Side-chain swaps in an antibody Fv against a Digenea globin

The target is a globin domain-containing protein from Digenea, and the sequence used may be one domain of it. Its site is built mostly from helices, with neighbouring loop residues.

Target sequence: MRMEQRKHSSLLSELENILSTNDKKIRVGKEIFRQLLIKNPHYMKMYKPLQSVTLPQALNLDYLTKMAICYVDNIMKIVRNFNEEEKLQETVKYLAAIHTNRGLTVAHFVSILPIFTDTIVSYMEIDDNKESMQFILSTVFPMIGKRL

Starting antibody Fv: VH: QVQLVESGGGVVRPGRSLRLSCAASGFTLSDYNMNWVRQAPGKGLEWVAYIMNKYGDSYYRDSVKGRFTISRDDSKNTLYLQMNSLRTEDTAVYYCARQVSGEDSSGDYQYYIDVWGLGTTVTVSS VL: DIVMTQSPLSLSVTPGEPASISCRSSQSYIDLYGINLLDWYLQKPGHSPQLLIYLVSNRYSGVPDRFSGSGSGTEYTLKISRVEAEDVGVYYCMQEHDFKFTFGQGTKLEIK

Co-folded model of the target and the binder:
């Protein structure tokens, strides 16, 4: 067990509140996407529907709704599976494989860790859960990176 | 100059094995995801398997998983498809195909299958 | 797994006239990176397939500008503005979903 069960349950409870509906997932996921592109504006070329629009225009596109949900659903999967070693390894393998299959670089991956972490934590209220979230992502993202 | 040449097809009975080969020239095979795609007589295209460029992770259509193995030998610049427990429904022309993924030199994202071999024919019949 | 459904399965076109081929996926898919992996291929009689359109709407190098692709969600279209004799063959859409590629059934294009 990689995290004490009480800490893990407390984190899951807070995350489930923050991400309890698709609308909440979209809000958080679009904020992750916004922060990613602010800090890495050259990534606009990777998202073909975005090549002819500004960042404010992109954030209003329905296209980003599904991508925003994908971002937060994968974070939730990491958190849910963190104490389930086989499921965690399957999640790590999947995320590494999709990165590699799309021809995305280690640099793309490294740029997203602090952005995902800082953005998700900014929605949290409980300091112990912020620390737990940081611990989980700082543990799992290097596991993914080693497979790139 | 970029070329894929398949070989190893033939006529076999159900339950037997064949190994297909695909020799690549004009590019380094391990820089690309590589695919096998098949086409039964008079039928459409059907994806079979691919192998990823870096770590050799491989993916299969469900109907061949556990029977077929995609692999490569980077020293020979050659892709393989080991086909075990062959069935009559495996009868097809098998194409080797190169997949491009990632940013080009201009930063524009690319993801497609651009180079195909001529195919090799596998016939499974009793 | 997804199912890719093409319509029509066969068409016969007078040279110089337009043609339109549709492709419907059984579910909408955009991956973690916002990439929609839908391609169009042409297989001319007796030949291997060739790439026409990638990522929904991008023409591959050397493909004439009379070919165009569009669509989103579950619905995609290949258009040929003026069909020529060299366009004869079978057209396939293809989408990647969770590390698997799926082709449509094919649309056979013939000249009247």
């Amino acid at each position: 067990m990689r995290m004490e069960q009480r800490k893990h349950s407390s984190l899951l409870s807070e995350l489930e509140n923050i991400l309890s509906t698709n609308d909440k997932k979209i809000r958080v996921g679009k904020e992750i996407f916004r922060q990613l592109l602010i800090k890495n504006p050259h990534y606009m070329k990777m998202y073909k529907p975005l090549q002819s629009v500004t960042l404010p225009q992109a954030l209003n596109l329905d296209y980003l709704t599904k991508m925003a949900i994908c971002y937060v659903d994968n974070i939730m999967k990491i958190v849910r599976n963190f104490n389930e070693e086989e499921k965690l390894q399957e999640t790590v393998k999947y995320l590494a494989a999709i990165h590699t299959n799309r021809g995305l670089t280690v640099a793309h991956f490294v740029s997203i860790l602090p952005i995902f972490t800082d953005t998700i934590v900014s929605y949290m209220e409980i300091d112990d859960n912020k620390e737990s979230m940081q611990f989980i992502l700082s543990t799992v993202f290097p596991m993914i990176g080693k497979r790139l | 100059q970029v070329q894929l040449v398949e070989s190893g097809g033939g006529v076999v009975r159900p339950g037997r094995s064949l190994r297909l080969s695909c020799a690549a020239s004009g590019f380094t095979l391990s820089d690309y995801n590589m695919n096998w795609v098949r086409q039964a007589p008079g039928k459409g295209l059907e994806w079979v398997a691919y192998i990823m460029n870096k770590y050799g992770d491989s993916y299969y259509r469900d109907s061949v998983k556990g029977r077929f193995t995609i692999s490569r030998d980077d020293s020979k610049n050659t892709l393989y498809l080991q086909m075990n427990s062959l069935r009559t429904e495996d009868t097809a022309v098998y194409y080797c195909a190169r997949q491009v993924s990632g940013e080009d030199s201009s930063g524009d994202y690319q993801y497609y299958i651009d180079v195909w071999g001529l195919g090799t024919t596998v016939t499974v019949s009793s | 797994d997804i199912v890719m459904t093409q319509s029509p399965l066969s068409l016969s076109v007078t040279p110089g006239e337009p043609a339109s081929i549709s492709c419907r996926s059984s579910q909408s898919y955009i991956d973690l990176y916002g990439i929609n992996l839908l391609d169009w291929y042409l297989q001319k009689p007796g030949h291997s397939p060739q790439l026409l359109i990638y990522l929904v709407s991008n023409r591959y190098s050397g493909v004439p500008d009379r070919f165009s692709g569009s669509g989103s969600g579950t619905e995609y279209t290949l258009k040929i503005s003026r069909v020529e004799a060299e366009d004869v063959g079978v057209y396939y859409c293809m989408q990647e979903h969770d590390f698997k590629f799926t082709f449509g059934q094919g649309t056979k294009l013939e000249i009247k």

HC and LC mark the antibody's heavy- and light-chain residues; unprefixed residues belong to the target. Numbering is sequential along each chain. Every structure and binding outcome here comes from computation rather than experiment.

In the starting model, HC loops gather around N101 and R102 and reach the terminal R147 and L148. LC loops cover helical residues including Y63, Y71 and I98, and also meet R102. Each trial is compared with the reference, the best design so far, and its swaps are kept only if they improve on it.

Trial 1 combines HC G107→L with LC D31→I, and predicted binding is far weaker than in the reference. LC D31 had rested against I98 and formed a salt bridge with R102, while the glycine only grazed K45. The variant has no reliable pose. Losing the charge pair is a plausible cause, but so is crowding from the leucine.

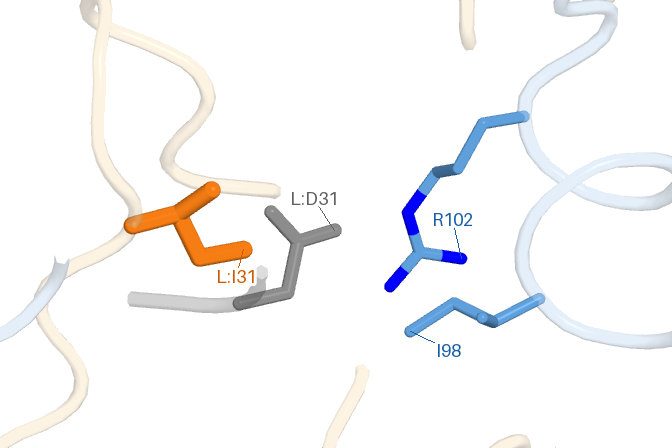
LC D31→I is overlaid on the reference pose near I98 and R102, with the old side chain gray, the new orange and target residues blue. Here and below, any dashes link polar atoms that lie close in one sampled model; only those that persist from model to model count as bonds in the text.

In trial 2, HC G102→W with HC Y109→Q is expected to make binding neither stronger nor weaker. Glutamine gives up the tyrosine's hydrogen bonds to K48 and R102, while tryptophan settles against N101. The pose shifts: among other changes, HC D57 gains a salt bridge to R147 and HC N33 loses its hydrogen bond to N101. Gains and losses seem to cancel.

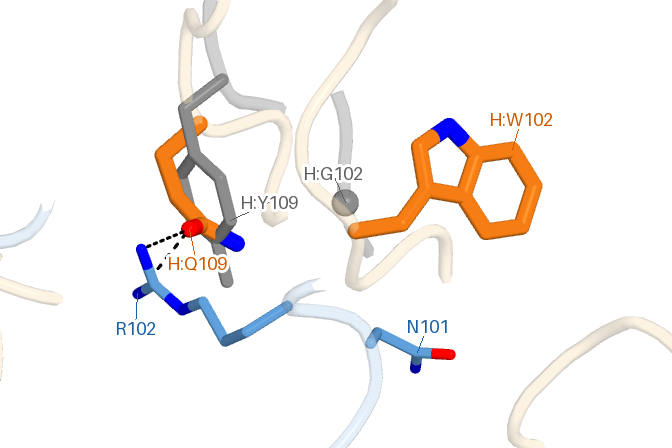
HC Y109→Q and HC G102→W appear near N101 and R102, with the old binder overlaid on the new pose.

Trial 3, HC Y55→E, is predicted to associate about as readily as the reference. Glutamate stays against R147 but loses the tyrosine's contacts with L148, and the hydrogen bond from HC Q99 to N101 disappears. A negative charge near arginine may compensate.

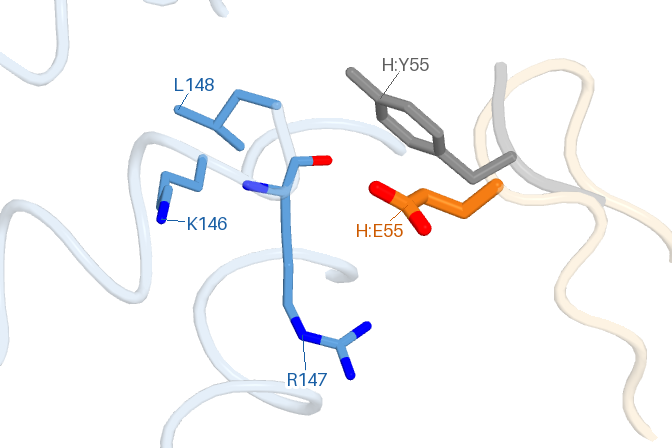
HC Y55→E is shown with K146, R147 and L148.

With HC G107→F and HC Y109→D in trial 4, the modelled complex is destabilized. No dependable pose emerges. Aspartate lacks the ring that lay against R102, and phenylalanine adds bulk where glycine skirted K45, so either swap could be responsible.

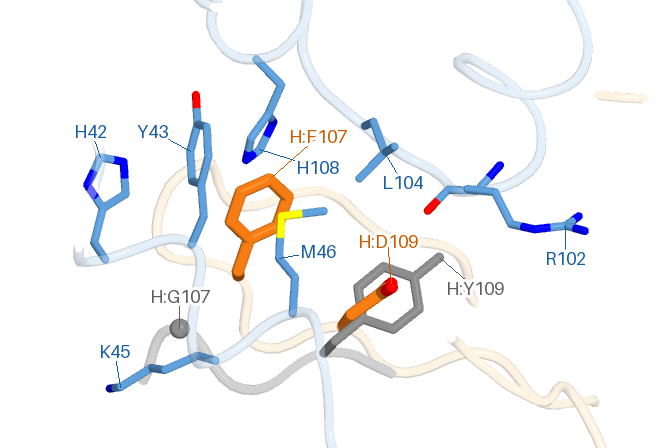
HC Y109→D and HC G107→F are overlaid on the reference pose near K45, M46 and R102.

Trial 5 grafts HC E103→L onto the reference and improves its predicted grip. The glutamate, in the third HC loop, only brushed M46 and H108; leucine lies against R102, whose long side chain offers nonpolar surface as well as charge. The pose shifts, bringing HC D57 to K93 and R147 and moving the HC Y55 hydrogen bond to the K146 backbone, while HC N33 and HC M52 let go of N101. Similar rearrangements bring no gain in trial 2, which suggests that the leucine's packing, or removal of the acid, matters. This variant becomes the reference.

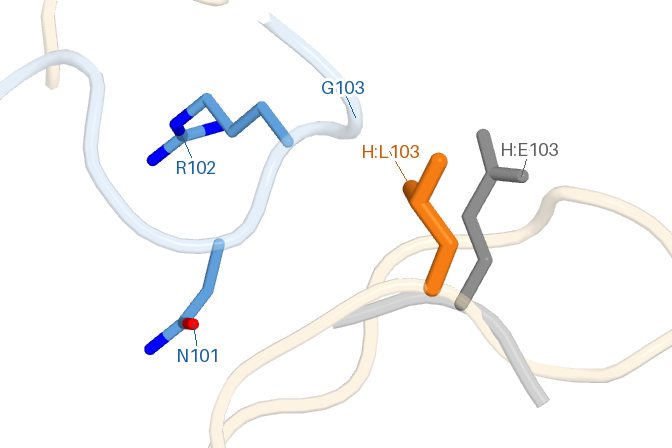
HC E103→L appears near N101, R102 and G103, with the old binder overlaid on the new pose.

Trial 6, LC Y33→A with LC F99→M, gives a large loss of predicted affinity. The tyrosine had nestled among M46, Y47, H99 and R102, hydrogen-bonding to H99, and the phenylalanine had covered Y94, A97 and I98. The variant cannot be placed with confidence. Alanine probably leaves a cavity, although the two swaps are not separated.

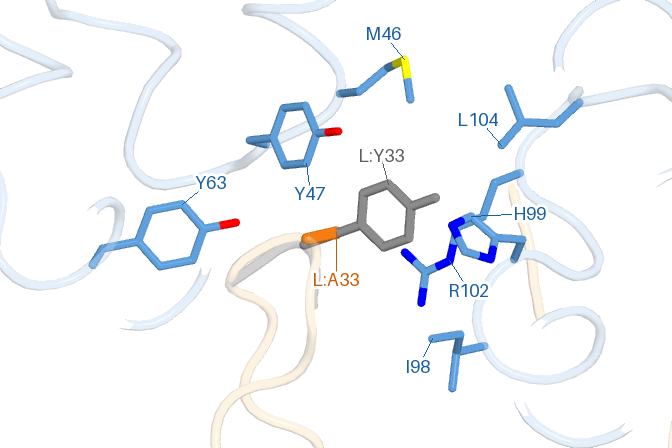
LC Y33→A is overlaid on the reference pose among M46, Y47, H99 and R102.

In the HC S58→Y variant of trial 7, computed binding is far weaker. The serine made only glancing contact with K93, and no trustworthy pose remains, so contacts do not explain the loss. The ring may disturb the second HC loop.

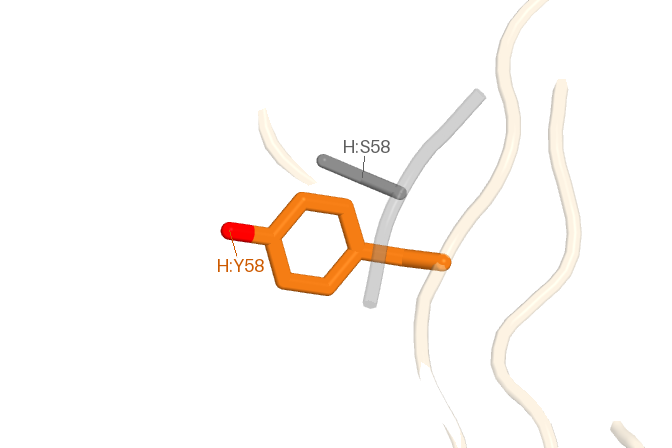
HC S58→Y is shown with no target residue close enough to draw.

In trial 8, LC I35→Y with LC H97→K is expected to make binding far stronger. Tyrosine lies against K48 as isoleucine did, perhaps offering the lysine a broader, aromatic face. Neither residue at LC 97 touches the target steadily. Elsewhere, HC S101 gains a hydrogen bond to N101 and LC F99 leaves Y94. The credit belongs to the pair, and both swaps enter the reference.

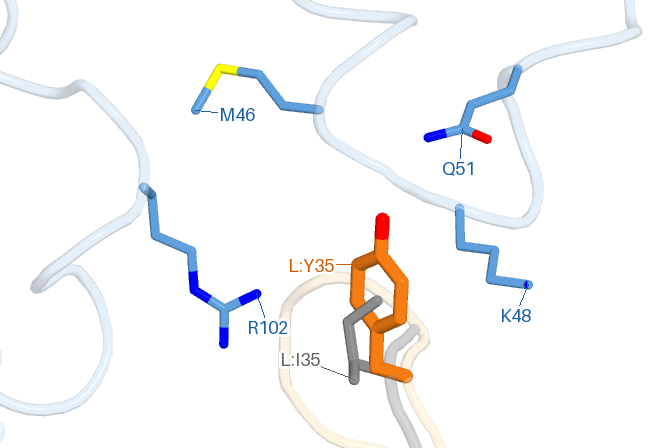
LC I35→Y is shown with M46, K48, Q51 and R102.

Trial 9, LC L32→D with the reversal LC Y35→I, is predicted to associate far less readily. The leucine had fitted against M67, Y71 and I98, a nonpolar patch where burying a charge should be costly. Removing the ring beside K48 may contribute, but earlier designs hold a pose with isoleucine there and this one has no reliable pose, which casts suspicion on the aspartate.

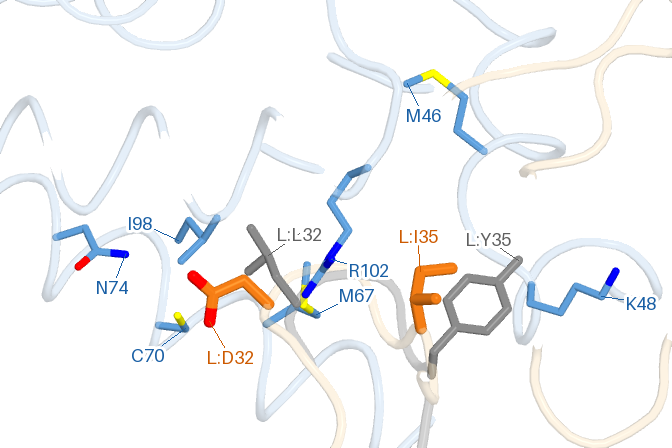
LC L32→D and LC Y35→I are shown with K48, M67, C70 and I98.

With HC Y109→W and LC K100→R in trial 10, the modelled complex is about as stable as before. Tryptophan keeps a ring against R102 and adds a hydrogen bond to the N101 backbone, without evident benefit. LC 100 makes no lasting target contact in either form.

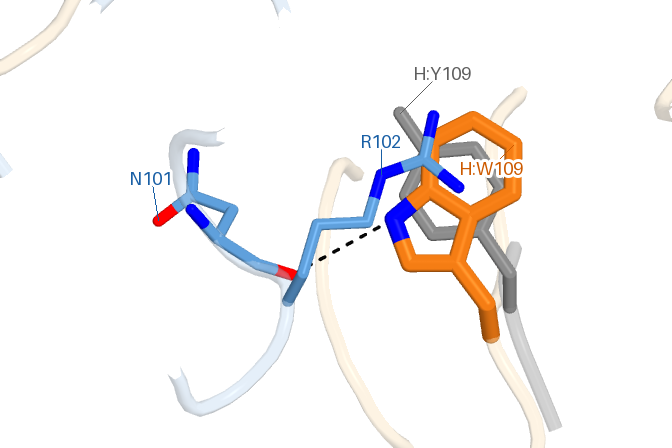
HC Y109→W is shown with N101 and R102.

Trial 11 grafts on HC Y109→E and LC Y33→D, greatly loosening the predicted grip. Both tyrosines had leaned on R102, and LC Y33 also filled the space beside M46, Y47 and H99. No convincing pose is found. Acids apparently cannot stand in for this pair of rings, even beside an arginine.

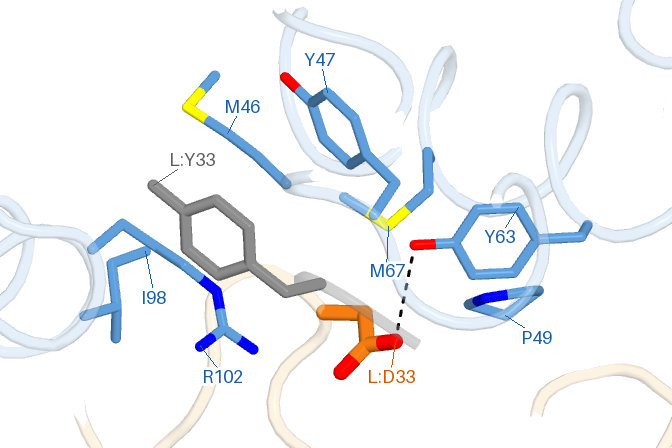
LC Y33→D is shown with M46, Y47, Y63 and R102.

Trial 12, HC M52→R with LC D98→N, leaves predicted affinity about level. Arginine preserves the packing against A97 and T100 and adds hydrogen bonds to T100 and the R147 backbone, but its charge sits near that of R147, possibly offsetting them. Asparagine loses the aspartate's hydrogen bond to Y94.

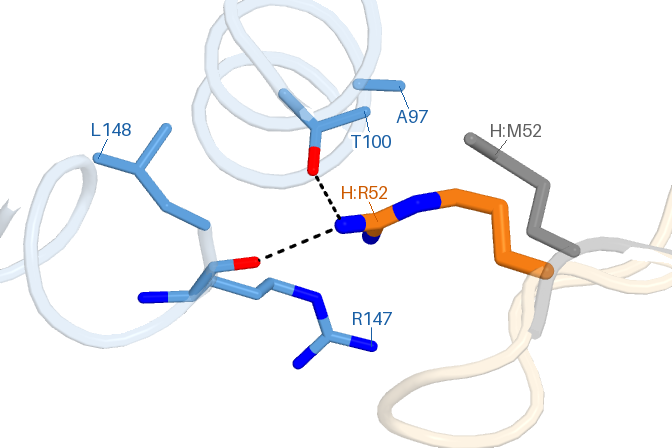
HC M52→R is shown with A97, T100, R147 and L148.

In the HC S101→L variant of trial 13, computed binding is weaker. Serine had hydrogen-bonded to N101 through both backbone and side chain; leucine merely rests against it. LC D98 also loses its bond to Y94, and new bonds from HC N53 and HC Y109 do not make up the difference. A small polar side chain seems better suited to the N101 amide.

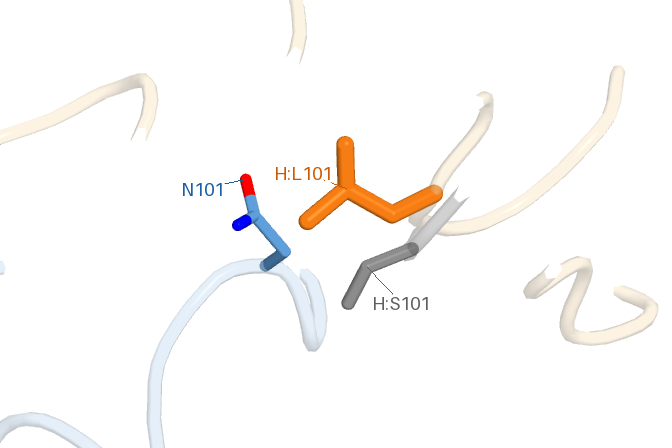
HC S101→L is shown with N101.

In trial 14, LC D98→N alone is expected to leave binding much the same. The hydrogen bond and close packing with Y94 again fall away, so they appear dispensable. This also suggests that HC M52→R is roughly neutral in trial 12.

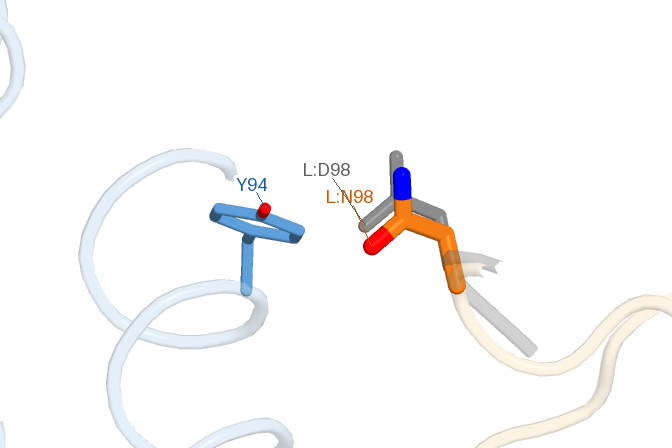
LC D98→N is shown with Y94.

Trial 15, HC K54→L with HC Y59→E, is predicted to associate far less readily. Leucine retains little of the lysine's packing against L148, and glutamate loses the tyrosine's faint contacts with K93 and A97, while HC Y109 gains a hydrogen bond to R102. These modest changes hardly explain so large a drop; the altered charge or shape of the second HC loop may matter.

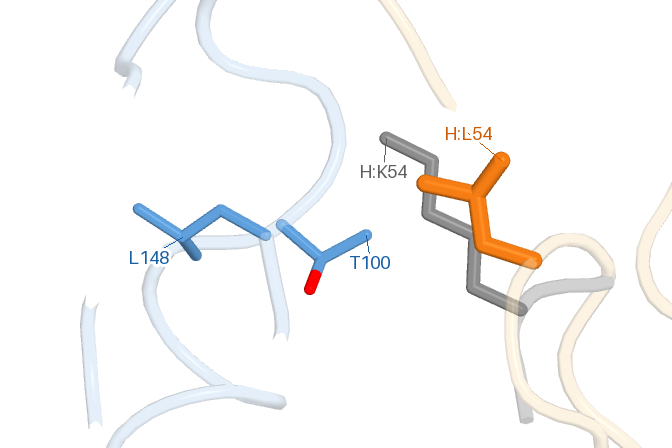
HC K54→L is shown with T100 and L148.

With HC G102→F in trial 16, the stability of the modelled complex is essentially unaffected. Phenylalanine only skims N101, as glycine did, although HC Y109 now also meets N101. As in trial 2, the position seems to accept bulk without rewarding it.

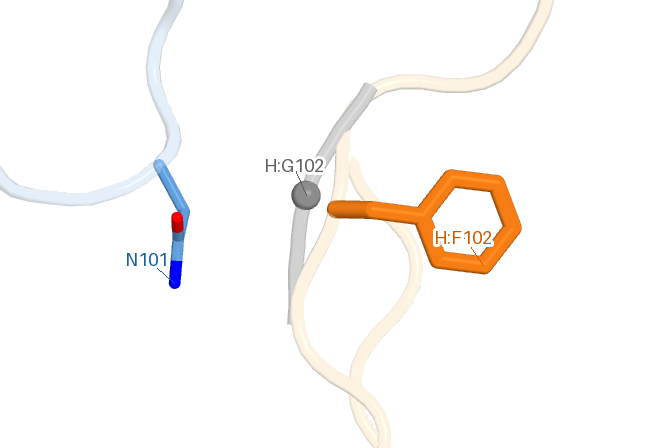
HC G102→F is shown with N101.

The best design overall comes from trial 8 and carries HC E103→L, LC I35→Y and LC H97→K. Its interface is confidently modelled, and its predicted binding is far better than that of the start.

Final sequence: VH: QVQLVESGGGVVRPGRSLRLSCAASGFTLSDYNMNWVRQAPGKGLEWVAYIMNKYGDSYYRDSVKGRFTISRDDSKNTLYLQMNSLRTEDTAVYYCARQVSGLDSSGDYQYYIDVWGLGTTVTVSS VL: DIVMTQSPLSLSVTPGEPASISCRSSQSYIDLYGYNLLDWYLQKPGHSPQLLIYLVSNRYSGVPDRFSGSGSGTEYTLKISRVEAEDVGVYYCMQEKDFKFTFGQGTKLEIK

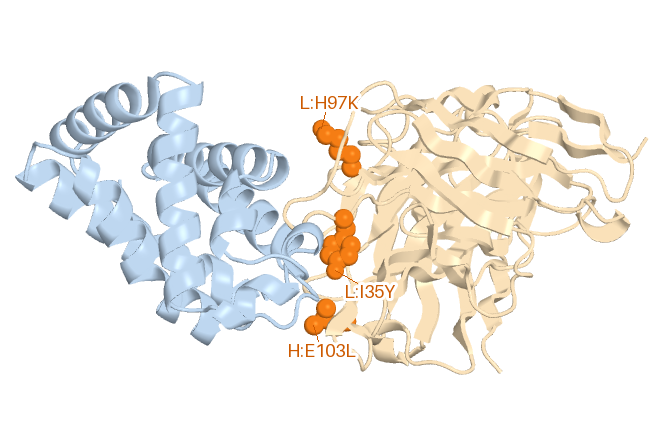
The whole final complex shows the target in pale blue and the binder in pale orange, with side chains that differ from the start as orange spheres.

The predictions favor a binder that surrounds R102 with nonpolar and aromatic surface, from leucine at HC 103, tyrosine at LC 33 and tyrosine or tryptophan at HC 109, alongside a salt bridge from LC D31. They favor a small hydrogen-bonding residue at HC 101 for N101, and leucine at LC 32 for the patch of M67, Y71 and I98. Tyrosine at LC 35, against K48, is favored together with lysine at LC 97. Near the target's terminus, HC K54 meets L148 and HC D57 pairs with R147.

HC 52, HC 55, HC 102, LC 98 and LC 100 tolerate the swaps tried without predicted gain. The predictions argue directly against tyrosine at HC 58 and leucine at HC 101. On the less certain evidence of paired swaps, they also discourage acids at LC 32, LC 33 or HC 109, bulk at HC 107, losing the LC D31 charge, stripping the rings from LC Y33 and LC F99, and replacing HC K54 and HC Y59 together.